A phenylalanine near the start of the target chain sat in a broad hydrophobic site, with the binder's second helix against both its ring and its backbone. The target was stage VI sporulation protein F from Agathobacter, or possibly one domain of it, and the binder was an 89-residue helical minibinder. All structures and outcomes here came from comparing computed models, and nothing was measured.

Target sequence: MTKQEFLNNFVQKEKPKDTTSAMPFLMESIKEAKRNGIEFTKEEVYSMCTELSKNLPEKNRRQVEKLLKML

Starting binder: MEEEEEKKKKKKLILKLIEELKEEREEAIMMLLFQYIASLKEFEKEKTEKGKPGNKKIDVINSLANAFEAIMKMDEDEEEFEEILKKLA

A model of the two together, with the target as the first chain:
């Protein structure tokens, strides 16, 4: 499985609607990535997130950049 | 006392999840970012097509933002963290 295939499958999953379900969802996602040998570098994440968010309103792009700095 | 035993097992499982998330903090943030951006894109698409996004899209965005905050607070406020554990029980 490629990184792009993994990402496409991941973002199409049903998303958590509360914080309590978000934690197991993240853990299962991390475990799935490891099982498939998928590892993203910080540089890859910055590049991919910037590209994915480029057509979003400026307010949303600023929020994404703020979150990227948490890496 | 079966109920008390189940609470103990659930608390133990949640504590294990938190320890694993601490070890994988950067990966958790990365996965959150991908989902957060995807949620924002779905929100904007629905807004463009229907003029108003559904409440479920807003709930997803808020849950992901709260998850970021929870990851930030795992080590900082043990009392607040214990309250989260009580809600999960």
């Amino acid at each position: 499985m490629t990184k792009q295939e993994f990402l496409n499958n991941f973002v199409q999953k049903e998303k958590p609607k509360d914080t309590t379900s978000a934690m197991p969802f993240l853990m299962e996602s991390i475990k799935e990535a490891k099982r498939n040998g998928i590892e993203f570098t910080k540089e890859e994440v910055y590049s991919m997130c910037t590209e994915l968010s480029k057509n979003l309103p400026e307010k949303n792009r600023r929020q994404v950049e703020k979150l990227l700095k948490m890496l | 006392m079966e109920e008390e035993e189940e609470k103990k097992k659930k608390k133990k499982l949640i504590l294990k999840l938190i320890e694993e998330l601490k070890e994988e903090r950067e990966e958790a943030i990365m996965m959150l970012l991908f989902q957060y951006i995807a949620s924002l894109k779905e929100f904007e698409k629905e807004k463009t097509e229907k003029g108003k996004p559904g409440n479920k899209k807003i709930d997803v965005i808020n849950s992901l933002a709260n998850a970021f905050e929870a990851i930030m607070k795992m080590d900082e406020d043990e009392e607040e963290f214990e309250e989260i554990l009580k809600k999960l029980a």

Each mutant was built from the best design so far, the current lead, and compared with it.

The first mutant, F34V+Q35V+A67L, was a poorer predicted binder. The binder's Val34 no longer reached target Met48 and Cys49, and Val35 could not make the glutamine's hydrogen bond to the backbone of target Phe10. Leu67 added packing on target Thr19 and Met23, which apparently did not compensate.

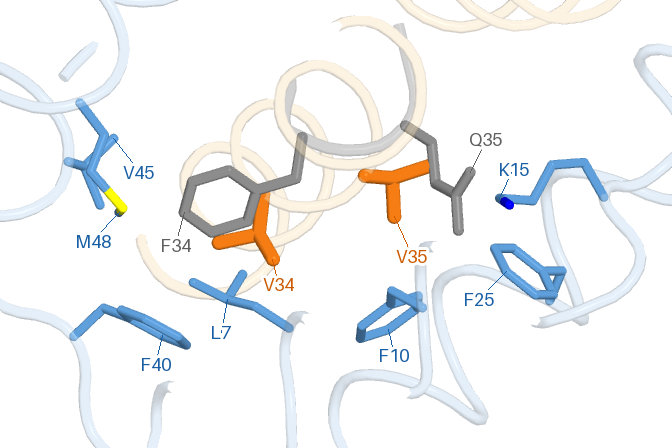
F34V and Q35V near target Phe10, Phe25 and Met48, with old side chains gray, new ones orange and target residues blue. Throughout, dashed lines are the polar contacts of just the one model drawn; some don't hold up in repeat predictions, and the text doesn't count them.

L21F+L33I+A67F left the modelled interface about as good as before. In the binder, Phe21 lost target Leu26, Ile33 added target Cys49, and Phe67 settled on target Met23. All three positions stayed hydrophobic, and the gains and losses may have cancelled.

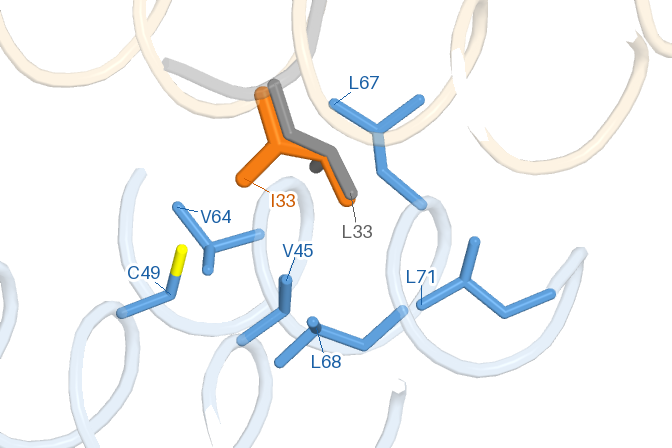
L33I among target Cys49, Leu67 and Leu68.

V60E had no clear predicted effect. The glutamate, on the binder's third helix, kept the valine's contact with target Lys15 but lost Lys17. Despite these positive neighbours, it formed no salt bridge.

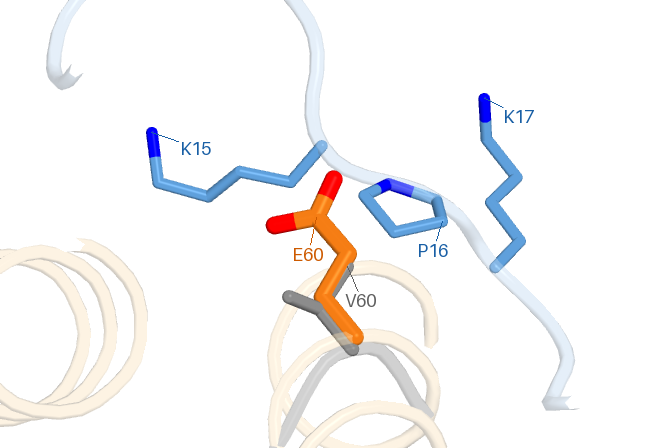
V60E beside target Lys15, Pro16 and Lys17.

M31V+Q35L+I37Y+M72Y was predicted to destabilize the complex severely, and the model could not place the binder reliably. The binder's Met31 and Gln35 had both touched target Phe10, while Ile37 had fitted among target Cys49, Leu52, Ser53 and Val64. A tyrosine may have been too bulky there, but no single change could be blamed.

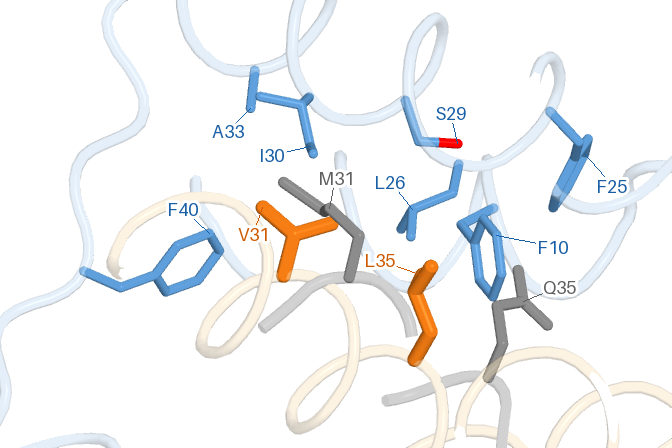
M31V and Q35L near target Phe10, Phe25 and Ser29.

With M30Y+L32I+M72E, predicted binding held steady. The binder's Tyr30 traded target Lys42 for Phe40, Ile32 stayed on target Leu26, and Glu72 let go of target Met70. That last contact therefore seemed dispensable.

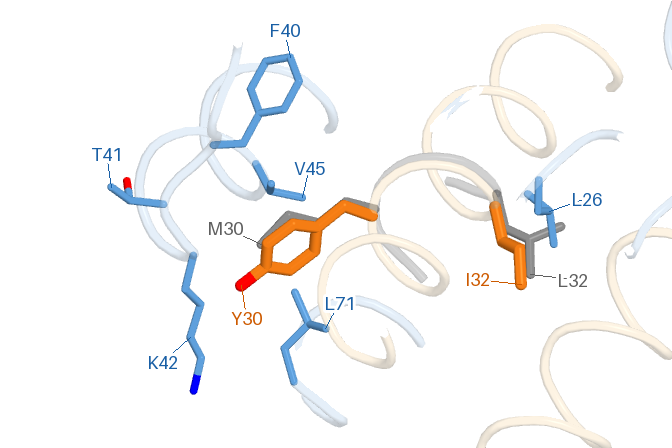
M30Y and L32I with target Leu26, Phe40, Val45 and Leu71.

The predicted effect of E44D+F68Y+I71P was strongly negative, and no dependable model of the complex emerged. The binder's Glu44 had rested on target Pro57, and Phe68 on target Leu67 and Met70. Ile71 had only grazed the target, but proline lacks a backbone NH and could have disrupted the binder's third helix.

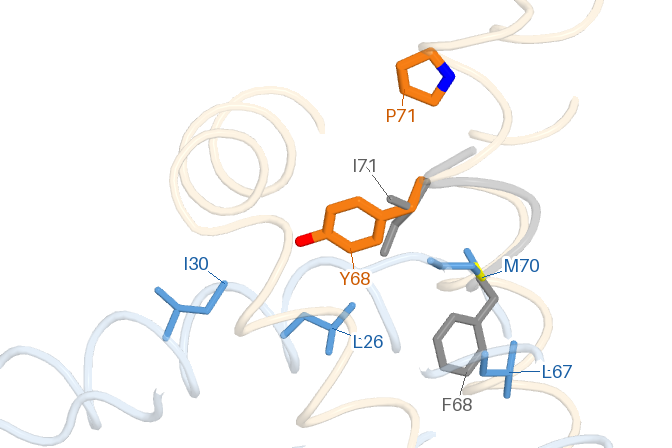
F68Y and I71P, laid onto the earlier design's pose, near target Leu26, Leu67 and Met70.

L88K made little difference to predicted binding. At this spot on the binder's fourth helix, leucine had only brushed target Thr20, and lysine only brushed Asp18 and Thr19.

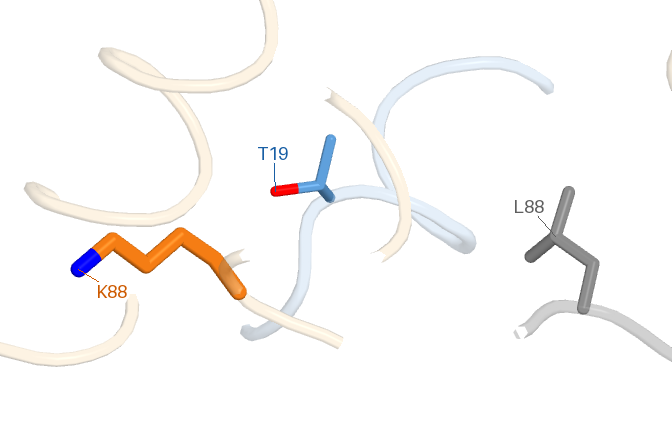
L88K near target Thr19, with the old binder laid onto the new pose.

L17W+M30K+L32A+L64F was a better predicted binder and became the current lead. The binder's Leu64 had hardly reached target Pro16, whereas Phe64 covered Lys15, Pro16, Ala22, Phe25 and Leu26. On the binder's first helix, Trp17 moved from target Met27 to Thr20, Met23 and Pro24. Lys30 hydrogen-bonded to the backbone of target Phe40, and Ala32 still touched target Leu26. The larger rings plausibly buried more hydrophobic surface, enough to outweigh a lost salt bridge between binder Glu26 and target Lys42, though no change was tested alone.

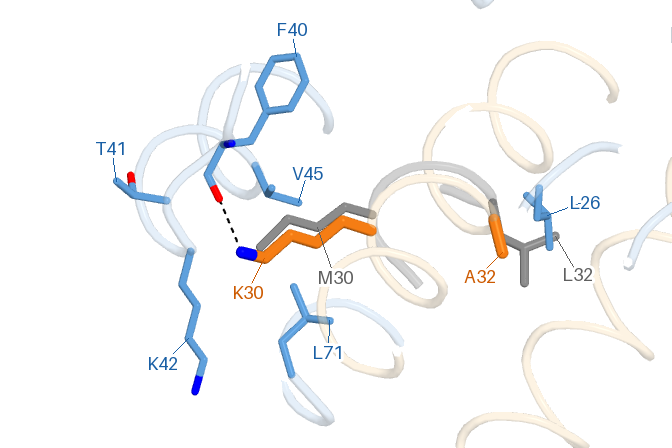
M30K and L32A with target Leu26, Phe40 and Val45.

The modelled interface improved again with E24Y+M31L+F81L, which took over as the current lead. In a binder loop, Tyr24 gave up a salt bridge to target Lys34 and instead lay across Met27, Ile30 and Lys34. A ring can pack on a lysine's aliphatic stem, and this may have been worth more than the charge pair. The binder's Leu31 kept target Phe10 while exchanging Phe6 and Phe40 for Ser29 and Ile30. Position 81 had no lasting target contact before or after.

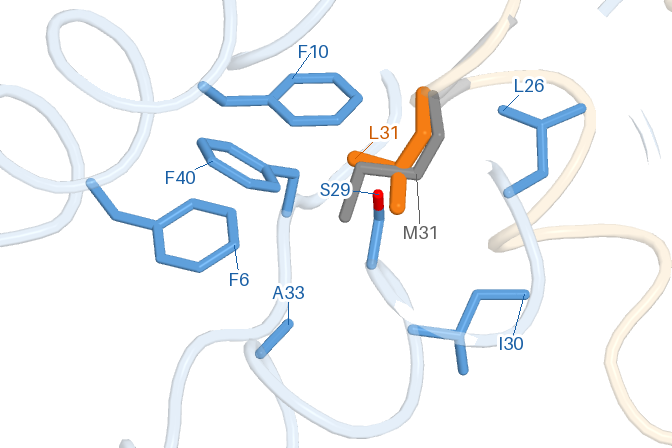
M31L among target Phe10, Ser29 and Ile30.

F43M was neutral in the predictions. Although it lay on the binder's second helix, neither side chain steadily engaged the target.

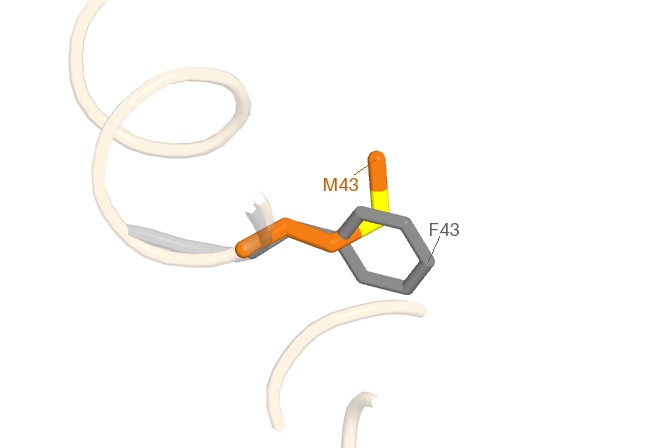
F43M, with no target residue close enough to be drawn.

A38D left predicted binding essentially unchanged. The binder's new aspartate stayed on target Val11 and formed a salt bridge with target Lys15. The cost of stripping water from the charges may have offset the gain.

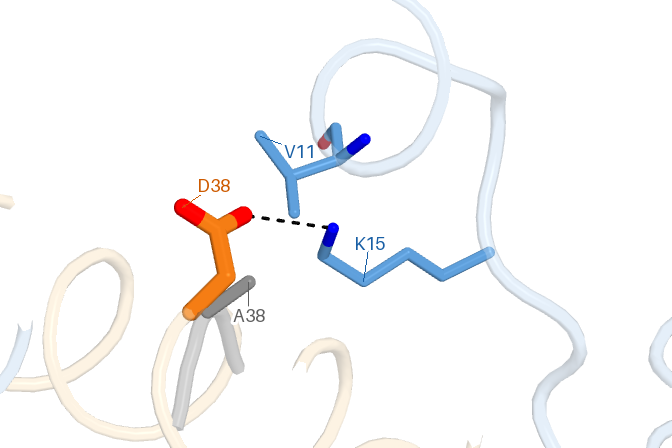
A38D beside target Val11 and Lys15.

For E26Q+F34T+F64W+L88V, the predicted effect was negative. The binder's Phe34 had spanned target Leu7, Phe10, Phe40, Val45, Met48 and Cys49, but Thr34 reached only Leu7, and its hydroxyl probably suited that oily pocket poorly. Trp64 retained most of the phenylalanine's partners, losing target Lys15, while the contacts of binder positions 26 and 88 were unaltered.

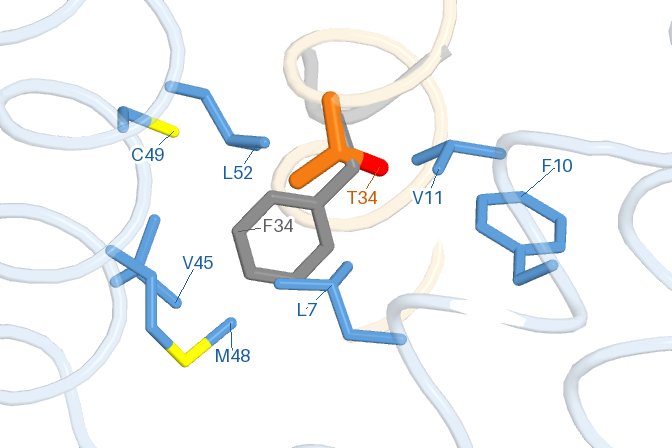
F34T facing target Leu7, Phe10 and Met48.

F34I on its own was about as good a predicted binder as the current lead. The isoleucine touched only target Leu7 and Phe10, so the lost contacts did not explain the result. A fairly large aliphatic side chain seemed sufficient here, suggesting that the earlier valine and threonine mutants suffered from smaller size, polarity or their accompanying changes.

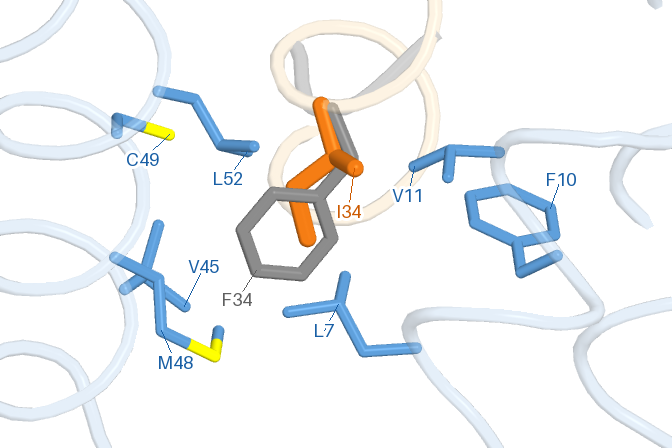
F34I facing target Leu7, Phe10 and Met48.

The modelled interface deteriorated sharply with L31Q+L33A+F64V. The binder's Gln31 lost target Phe10, Ala33 scarcely reached target Cys49, Leu67 and Leu68, and Val64 withdrew from the patch around target Phe25. Binder Gln35 also lost its hydrogen bonds. Weakening several hydrophobic anchors at once was the likely cause.

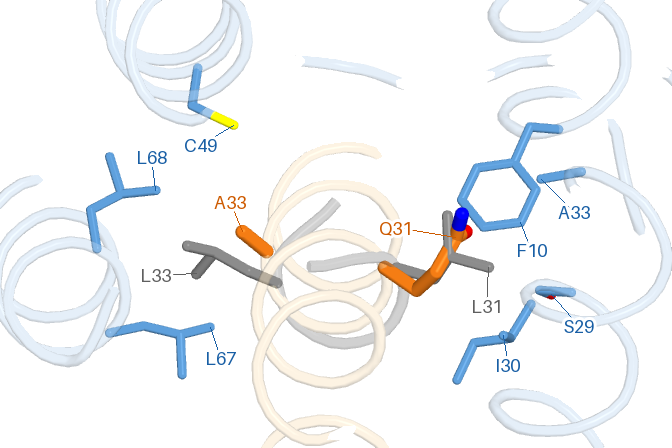
L31Q and L33A with target Phe10, Ile30, Cys49 and Leu68.

L21R+L40K+A67L was a much poorer predicted binder. The binder's Arg21 lost the leucine's packing on target Met23 and Met27, and Lys40 brought a charge up against target Leu56 and Asn60. Leu67 reached target Ala22, Phe25 and Leu26, the surface that binder Phe64 had covered in the current lead. Crowding and poorly placed charges could both have contributed.

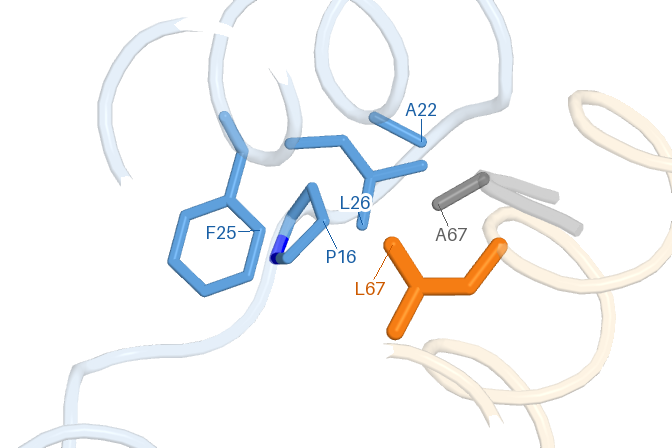
A67L near target Ala22, Phe25 and Leu26, with the old binder laid onto the new pose.

A70I was predicted to stabilize the complex and became the current lead. On the binder's third helix, alanine had fallen just short of target Met23, and isoleucine packed against it, probably filling a gap. Nearby, binder Asn66 gained a hydrogen bond to target Thr19, Ser63 shifted its hydrogen bonding from the backbone of target Pro16 to that of Lys17 and Asp18, and Ala67 lost target Met23.

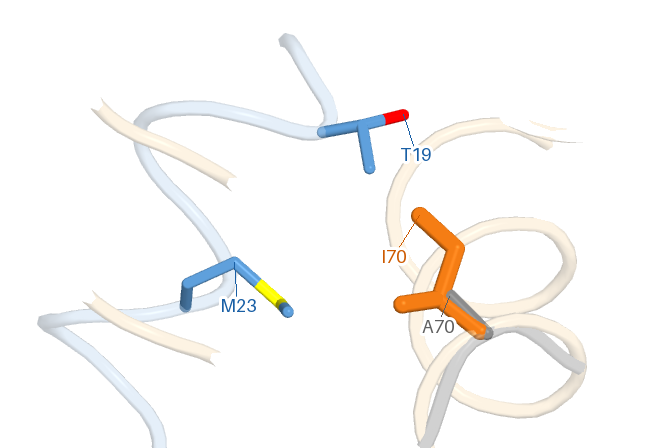
A70I beside target Thr19 and Met23.

K41G barely moved the prediction. The binder lost a hydrogen bond to the backbone of target Leu52 and most of its packing on target Leu56 at this position, so those contacts apparently added little.

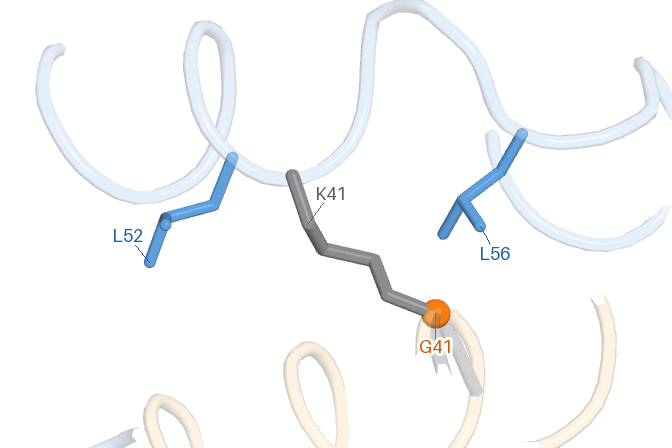
K41G near target Leu52 and Leu56.

W17Y+L31I+F34A+S63A had a large negative predicted effect. The binder's Tyr17 lost target Met23, while Ile31 and Ala34 both lost target Phe10, as did the hydrogen bond from Gln35. Ala63 had no hydroxyl to bond to the backbone of target Lys17 and Asp18. Loosening the grip around Phe10 was a plausible cause, but the changes could not be separated.

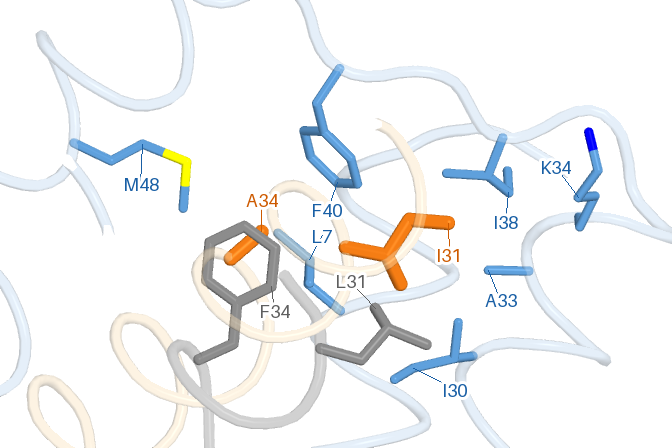
F34A and L31I with target Leu7, Ile30, Phe40 and Met48.

The best design overall was the A70I mutant, which also carried L17W+M30K+L32A+L64F and E24Y+M31L+F81L. It was a far better predicted binder than the starting design, and its interface was modelled with confidence.

Final binder: MEEEEEKKKKKKLILKWIEELKEYREEAIKLALFQYIASLKEFEKEKTEKGKPGNKKIDVINSFANAFEIIMKMDEDEEELEEILKKLA

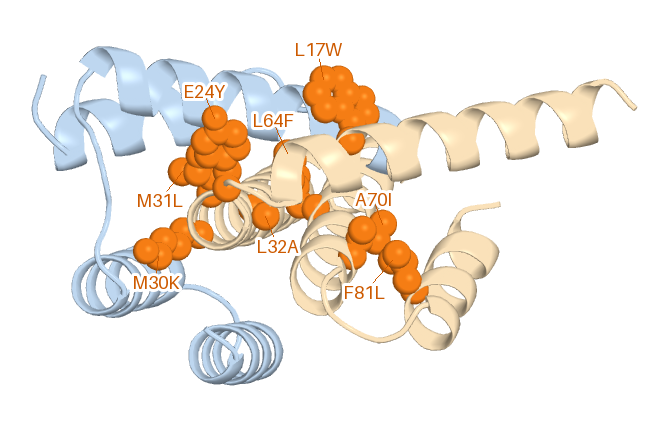
The whole final complex, with the target pale blue, the binder pale orange and side chains that differ from the start as orange spheres.

The predictions favored a hydrophobic core on the binder's second helix: leucine at 31 and phenylalanine or isoleucine at 34 against target Phe10, with aliphatic side chains at 33, 37 and 40 along the surface from target Cys49 to Leu68. Binder Gln35 added a hydrogen bond to the target backbone, and every mutant that lost it fared worse, though always with several changes present.

Around that core, the models preferred broad nonpolar coverage of the target helix bearing Met23, Phe25 and Met27. The binder supplied this with aromatics at 17, 24 and 64, leucine at 21 and isoleucine at 70, the only gain traced to a single change. Binder positions 38, 41, 43, 60 and 88 tolerated the single changes tried, and an added salt bridge brought no predicted benefit. The combinations to avoid, by these predictions, were those that shrank several anchors, put small or polar residues at 34, charged positions 21 and 40, or placed leucine at 67, tyrosine at 37 or proline at 71.